# Side-chain edits in a minibinder against a peptidoglycan domain protein

The surface covered by the binder was a mostly helical patch on a peptidoglycan domain protein from Gammaproteobacteria, combining nonpolar side chains, basic residues and accessible backbone groups.

Target sequence: MNHRFNEAFEMLMGHEGGYVNHPNDPGGATCYGITERVARENGYTGVMRHLPLETARNIARRLWWDRYLCDDLPSSIALQIFDIAFNGGHPVRWLQLAIGVNADGIMGPLTLQAAHQADPRQVILRLNAYRLTYYTALKNWPHFGRGWANRVAGNLLRGAQ

Starting minibinder, 63 residues: MTEDEKFLYNAAKAVVPAVRNPQEAKDLEEIYEESLSKERYKTFRKFYDKFLKEHEAEMKKRQ

Modelled complex:
């Protein structure tokens, strides 16, 4: 139905391997990139190993695509914002910093307008710079940093198209 | 420095050059304050404030 969301979901989430439960992962069990805590908070009551793909898709759309108005953003920026929202960070405030508007964390009309007027390559470079430096400052960087760095690198490559 | 302090030092050093005006500096401070423990934020701010002061002085030379 929504071409842009479905493509983004397939690219960034739907192929993240099925069920994962790392003993040292503070997020707990994960399926399709959705942690058990997030799944429970969003109405899933079943076994995490059996989380249906379509349930994961609906959760991701609500929490990370629709919440951040990704349908109203330029396509390349929307993909970046969706990935930040899903993986953790400050998607709106980083976008606002990147496009030079007040970083109040509210995806309002001024932010959307400025996002459409900005050079998307410059925005994506700034977003991933804010993102990477933020991750290196987190306490869990020694544990998760390689994964976060590879994720940022992938997003930079997507932006370089 | 400890390994953690090196991470905080290097993060501050990397992000400060992106600051274009005082409001952006404040916005970055708030983002890190929300994300770091109180103790780690204090350490981060020590480095951040030093780099920010140097950066702001350099920006004034360009005006």

All structures and outcomes described here were computed, and none was measured. Each candidate was made from the working design, meaning the best design up to that point, and compared with it. Edits were carried forward only where stated.

## 1. D27V

D27, in binder helix 2, formed a salt bridge with target R93 and touched A103. For the D27V variant, binding was expected to be far stronger than the starting design's. Valine lay against target R93, L97 and A103, suggesting that a compact nonpolar group suited this site better than a charge. D27V entered the working design.

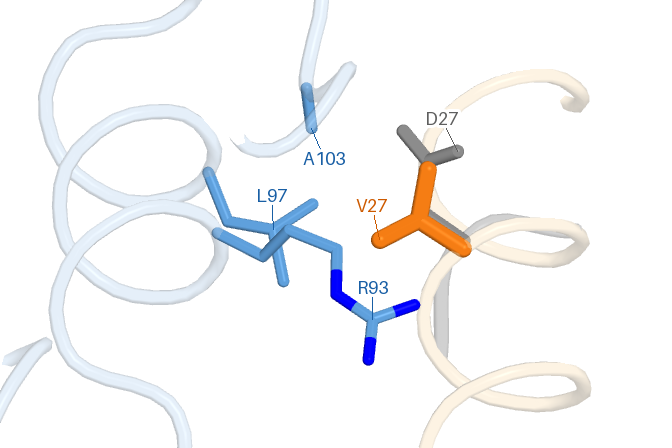
D27V, with the old side chain in gray, the new one in orange and target R93, L97 and A103 in blue. Each close-up shows one of several predicted models, with close polar atoms joined by dashes; a bond that most other predictions lack is treated as absent in the text.

## 2. V27Y

Binder V27 rested on target R93, L97 and A103. With V27Y installed, the binder was predicted to be far inferior. It could not be placed reliably on the target, perhaps because the ring was too bulky for this site.

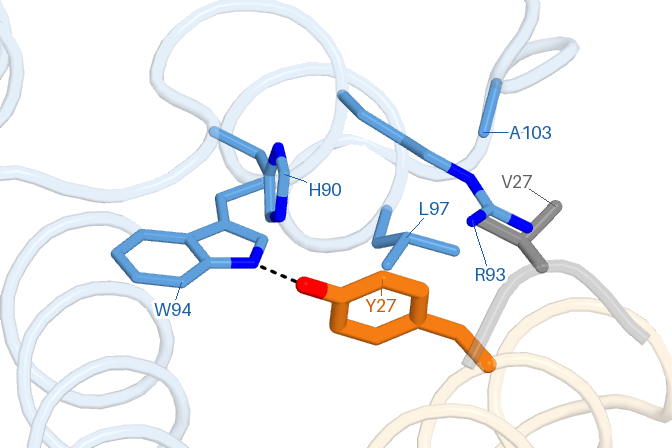
V27Y with target H90, R93, W94, L97 and A103.

## 3. R40V

R40, in binder helix 3, hydrogen-bonded to the backbone of target A137 and leaned on K139. The R40V variant was modelled to associate far less readily than the working design. Valine kept no stable contact, and binder A11 moved from target A137 to T133. Arginine's reach and hydrogen-bond donors were probably both missed.

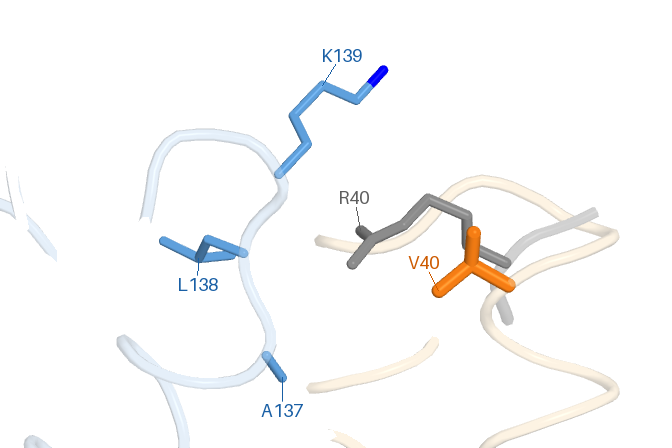
R40V with target A137, L138 and K139.

## 4. R20W

R20, in a binder loop, hydrogen-bonded to the backbone of target L97 and lay against R126 despite their like charges. For R20W, predicted binding was far weaker than the working design's. Tryptophan found no lasting partner and the binder shifted, with its L8 and A11 leaving target A137. The rigid ring apparently could not replace arginine as an anchor.

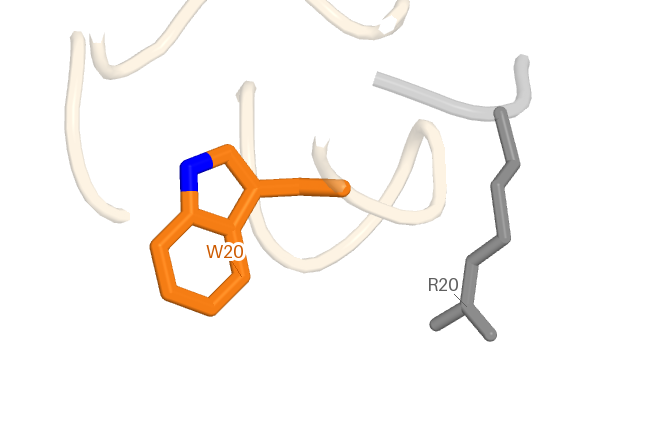
R20W, with the old binder laid onto the new pose and no target residue near enough to draw.

## 5. R20M

Methionine next replaced binder R20, which spanned target R126 and the L97 backbone. With R20M installed, the model indicated a far poorer binder. Methionine did not settle against the target, and the backbone of binder A18 lost its hydrogen bond to target R126. A flexible chain without a polar tip seemed insufficient.

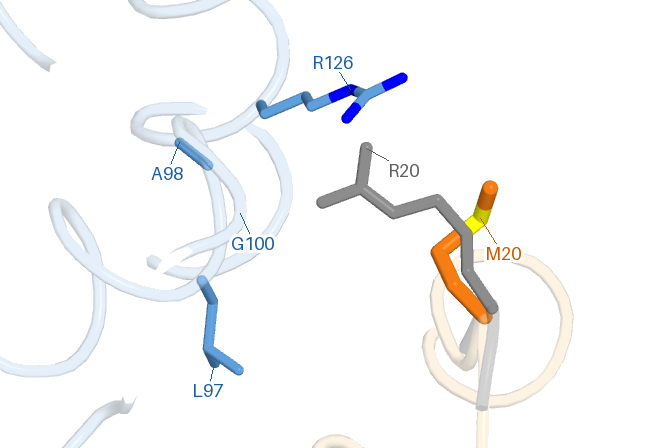
R20M with target L97, A98, G100 and R126.

## 6. S35I

S35, in binder helix 2, hydrogen-bonded to target H90 and Y134. The S35I variant was predicted to associate much less readily than the working design. Its placement was uncertain, but isoleucine lacks serine's hydroxyl and may also have crowded this polar site.

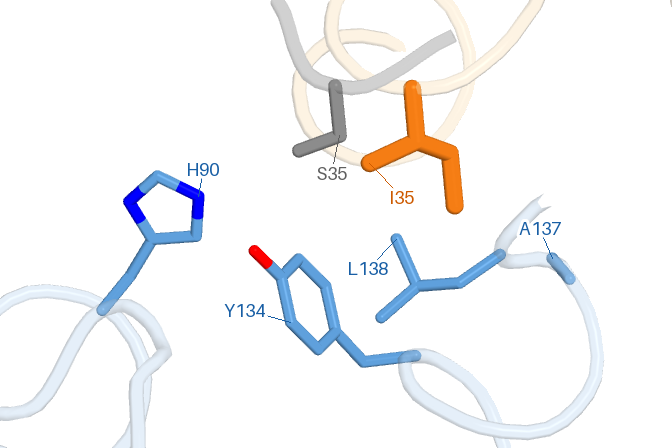
S35I with target H90, Y134, A137 and L138.

## 7. E34N

E34, in binder helix 2, formed a salt bridge with target R93. For E34N, binding was expected to be weaker than the working design's. Asparagine made no persistent contact, although binder E30 now paired with target R93. The shorter side chain probably could not reach the target.

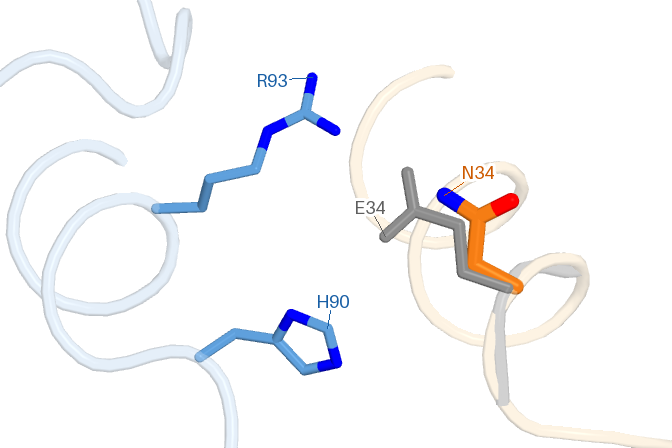
E34N with target H90 and R93.

## 8. V27M

Binder V27 touched target R93, L97 and A103. With V27M installed, the binder was computed to be far inferior. Methionine kept target L97 and A103 but exchanged R93 for N102, while binder A11 lost target A137. As with tyrosine, the likely difficulty was a side chain larger than the site favored.

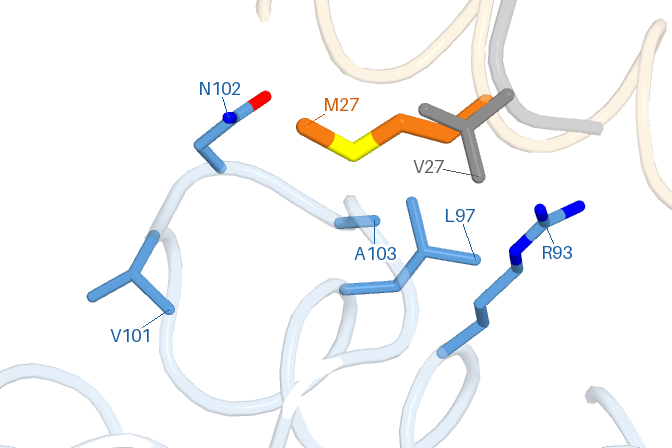
V27M with target R93, L97, V101, N102 and A103.

## 9. E34Q

Glutamine replaced binder E34, the salt-bridge partner of target R93. The variant was predicted to associate about as readily as the working design, which kept E34. Glutamine only grazed target H90 and R93, and binder E30 again paired with R93. Set beside asparagine, this suggested that length mattered more than charge here.

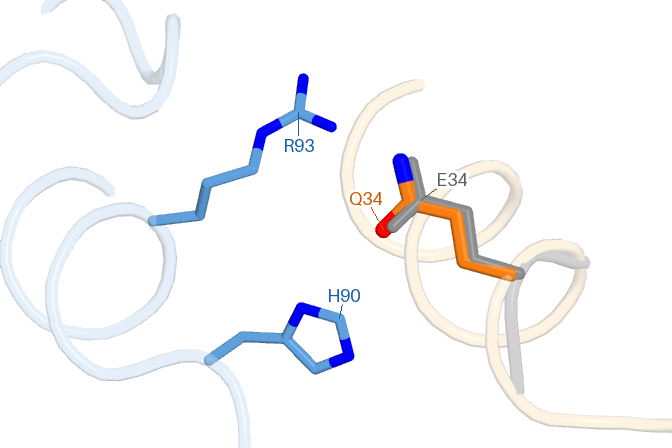
E34Q with target H90 and R93.

## 10. Y32H

Y32, in binder helix 2, hydrogen-bonded to the backbone of target T133 and Y134 and sat against Y134 and A137. For Y32H, computed binding was far weaker than the working design's. No dependable arrangement of the complex emerged. The smaller ring presumably could neither cover the same surface nor reach the backbone.

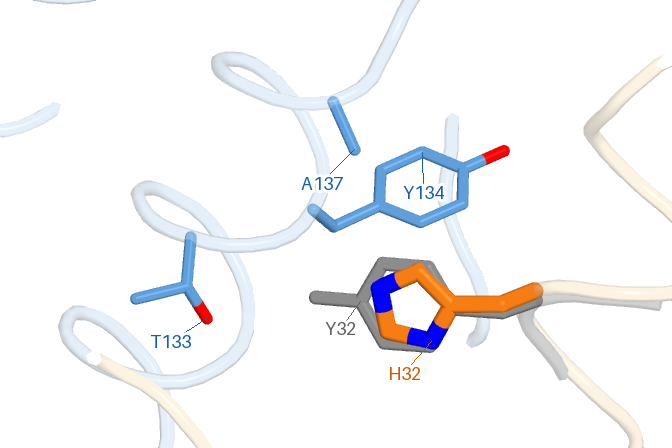
Y32H with target T133, Y134 and A137.

## 11. F7Q

F7, in binder helix 1, lay against target W141 and P142. With F7Q installed, the binder was predicted to be superior. Glutamine hydrogen-bonded to the backbone of target T136 and L138. Binder A14 and A18 gained contact with target T133 and Y130, respectively, while binder L8 left target A137. The polar bonds may have seated the helix more favorably, and F7Q was carried forward.

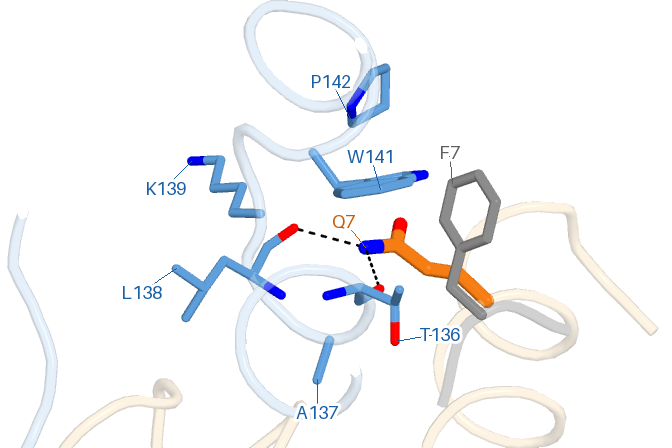
F7Q with target T136, L138, W141, P142 and their neighbours.

## 12. L28K

L28, in binder helix 2, made nonpolar contact with target L97. The L28K variant was modelled to associate far less readily than the working design. Its position on the target remained unresolved. The cost of burying a charge against a hydrophobic surface was a plausible cause.

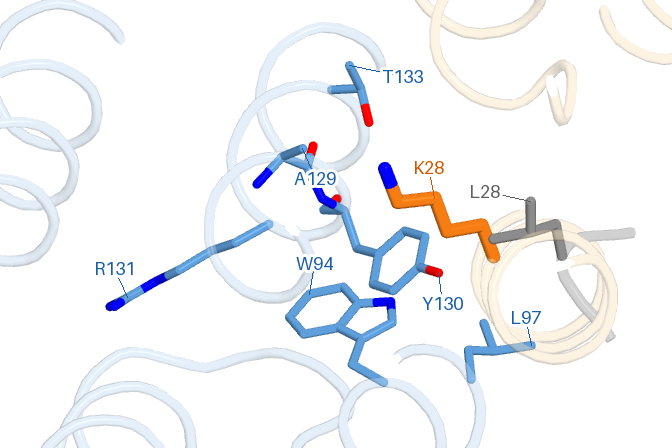
L28K laid onto the earlier design's pose, with target W94, L97, Y130 and nearby residues.

## 13. Q7S

Binder Q7 hydrogen-bonded to the backbone of target T136 and L138. For Q7S, binding was expected to be weaker than the working design's. Serine merely brushed target T136. Binder L8 regained target A137, but binder A14 and V15 lost target T133, and binder A18 lost target Y130. Polarity apparently helped only with enough length to reach the backbone.

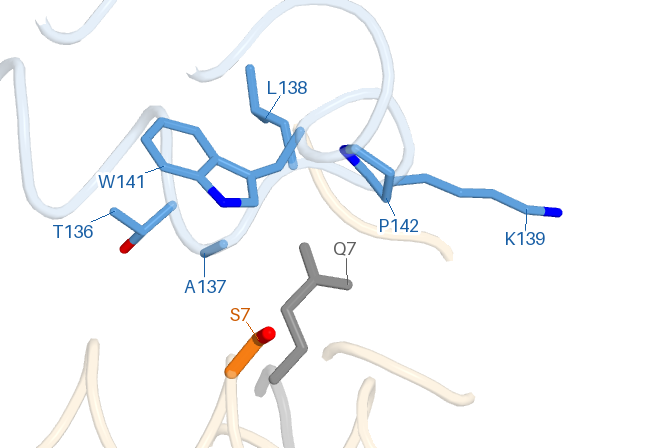
Q7S with target T136, L138, W141, P142 and their neighbours.

## 14. R20K

Lysine replaced binder R20, which contacted target R126 and the L97 backbone. With R20K installed, the model gave an inferior binder. Lysine still lay against target R126 but lacked the hydrogen bond to L97. Retaining part of arginine's role could explain why the loss was milder than with tryptophan or methionine.

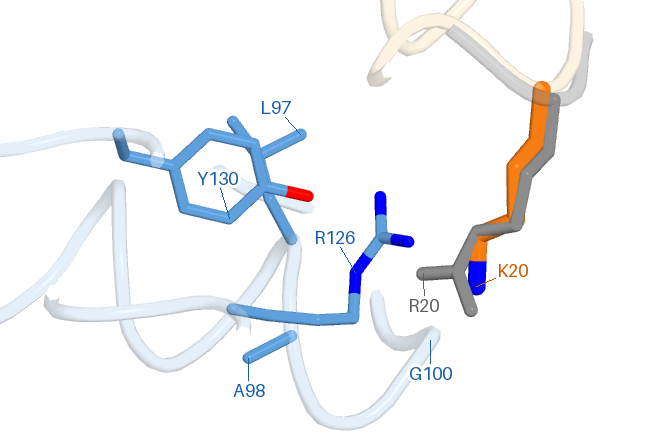
R20K with target L97, A98, G100, R126 and Y130.

## 15. A18L

A18, in binder helix 1, touched target Y130 and hydrogen-bonded through its own backbone to target R126. The A18L variant was predicted to associate more readily than the working design. Leucine preserved these contacts and added target A129, while binder L36 gained target L138. The larger side chain probably buried more nonpolar surface. A18L joined the working design.

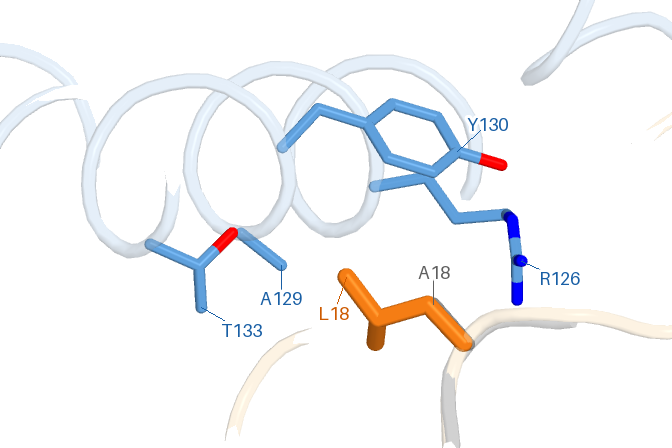
A18L with target R126, A129, Y130 and T133.

## 16. I31F

I31, in binder helix 2, nestled against target H90, R93 and Y134. For I31F, modelled binding was weaker than the working design's. Phenylalanine additionally reached target W94 and L97, and binder E24 and L28 gained target R126 and Y130, respectively. However, binder S35 lost its hydrogen bonds to target H90 and Y134, which may have outweighed these gains.

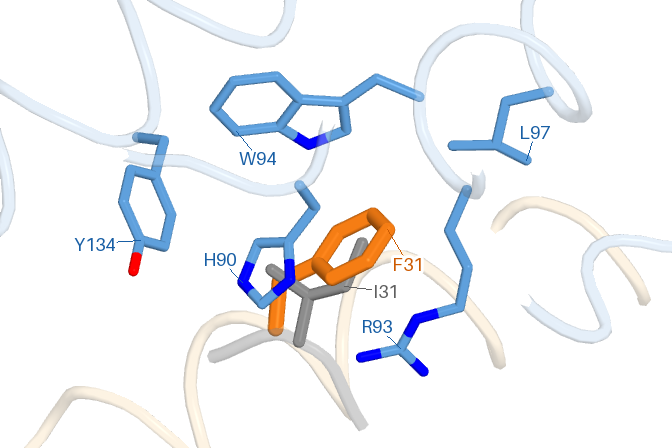
I31F with target H90, R93, W94, L97 and Y134.

## 17. Y41F

Y41, in binder helix 3, had no consistent contact with the target. With Y41F installed, the binder was predicted to be roughly equivalent, and the edit was not kept. Phenylalanine likewise stayed off the interface, although binder L28 gained target Y130. The hydroxyl appeared to matter little.

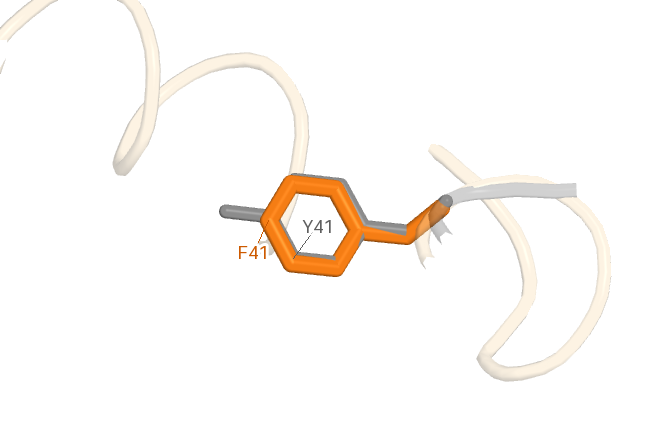
Y41F, with no target residue near enough to draw.

## 18. E30F

E30, in binder helix 2, formed a salt bridge with target R93. The E30F variant was computed to associate far less readily than the working design. No trustworthy binding geometry was obtained. Removing a charge partner of target R93 was a possible cause.

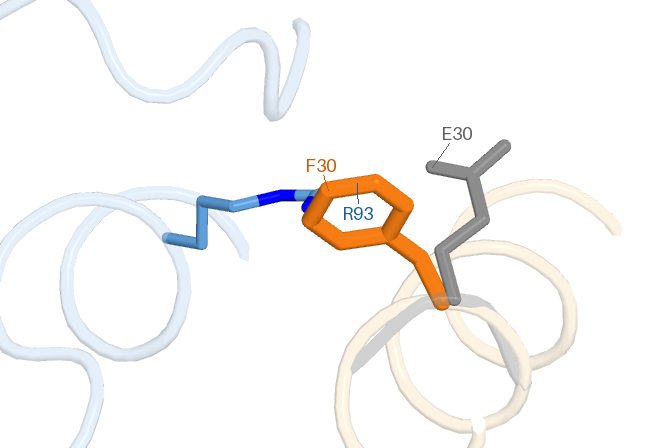
E30F laid onto the earlier design's pose, with target R93.

## The final design and the target's preferences

The best design was F7Q/A18L/D27V. It was predicted to bind far better than the starting design, and its interface was modelled with confidence.

Final sequence: MTEDEKQLYNAAKAVVPLVRNPQEAKVLEEIYEESLSKERYKTFRKFYDKFLKEHEAEMKKRQ

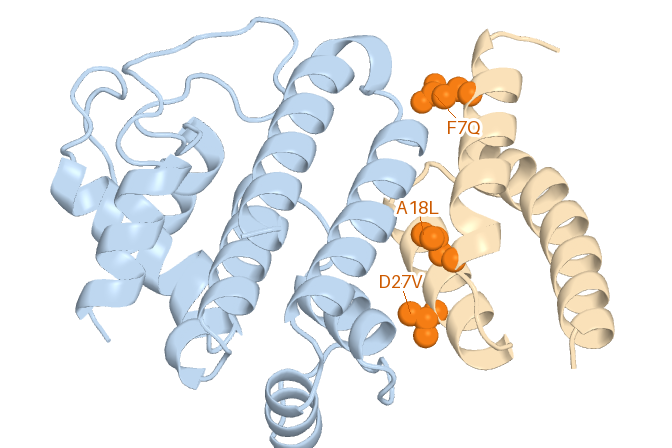
The final complex, with the target in pale blue, the binder in pale orange and the F7Q/A18L/D27V side chains as orange spheres.

The predictions favored nonpolar side chains matched in size to their sites. On the binder, these were a compact valine at 27 against target L97 and A103, leucine at 28 against L97, isoleucine at 31 against H90, R93 and Y134, and leucine at 18 against A129 and Y130.

They also favored polar groups long enough to reach the target's backbone, supplied by binder Q7, R20, Y32 and R40, and the small hydroxyl of binder S35 beside target H90 and Y134. Near target R93, the preferred binder residues were glutamate at 30 and either glutamate or glutamine at 34.

The predictions disfavored larger side chains at binder positions 27 and 31, lysine at 28, and short polar ones at 7 and 34. Histidine at 32, every tested replacement of R20, and the nonpolar replacements at 30, 35 and 40 also fared poorly. Added bulk appeared to help only where it fitted without displacing existing hydrogen bonds.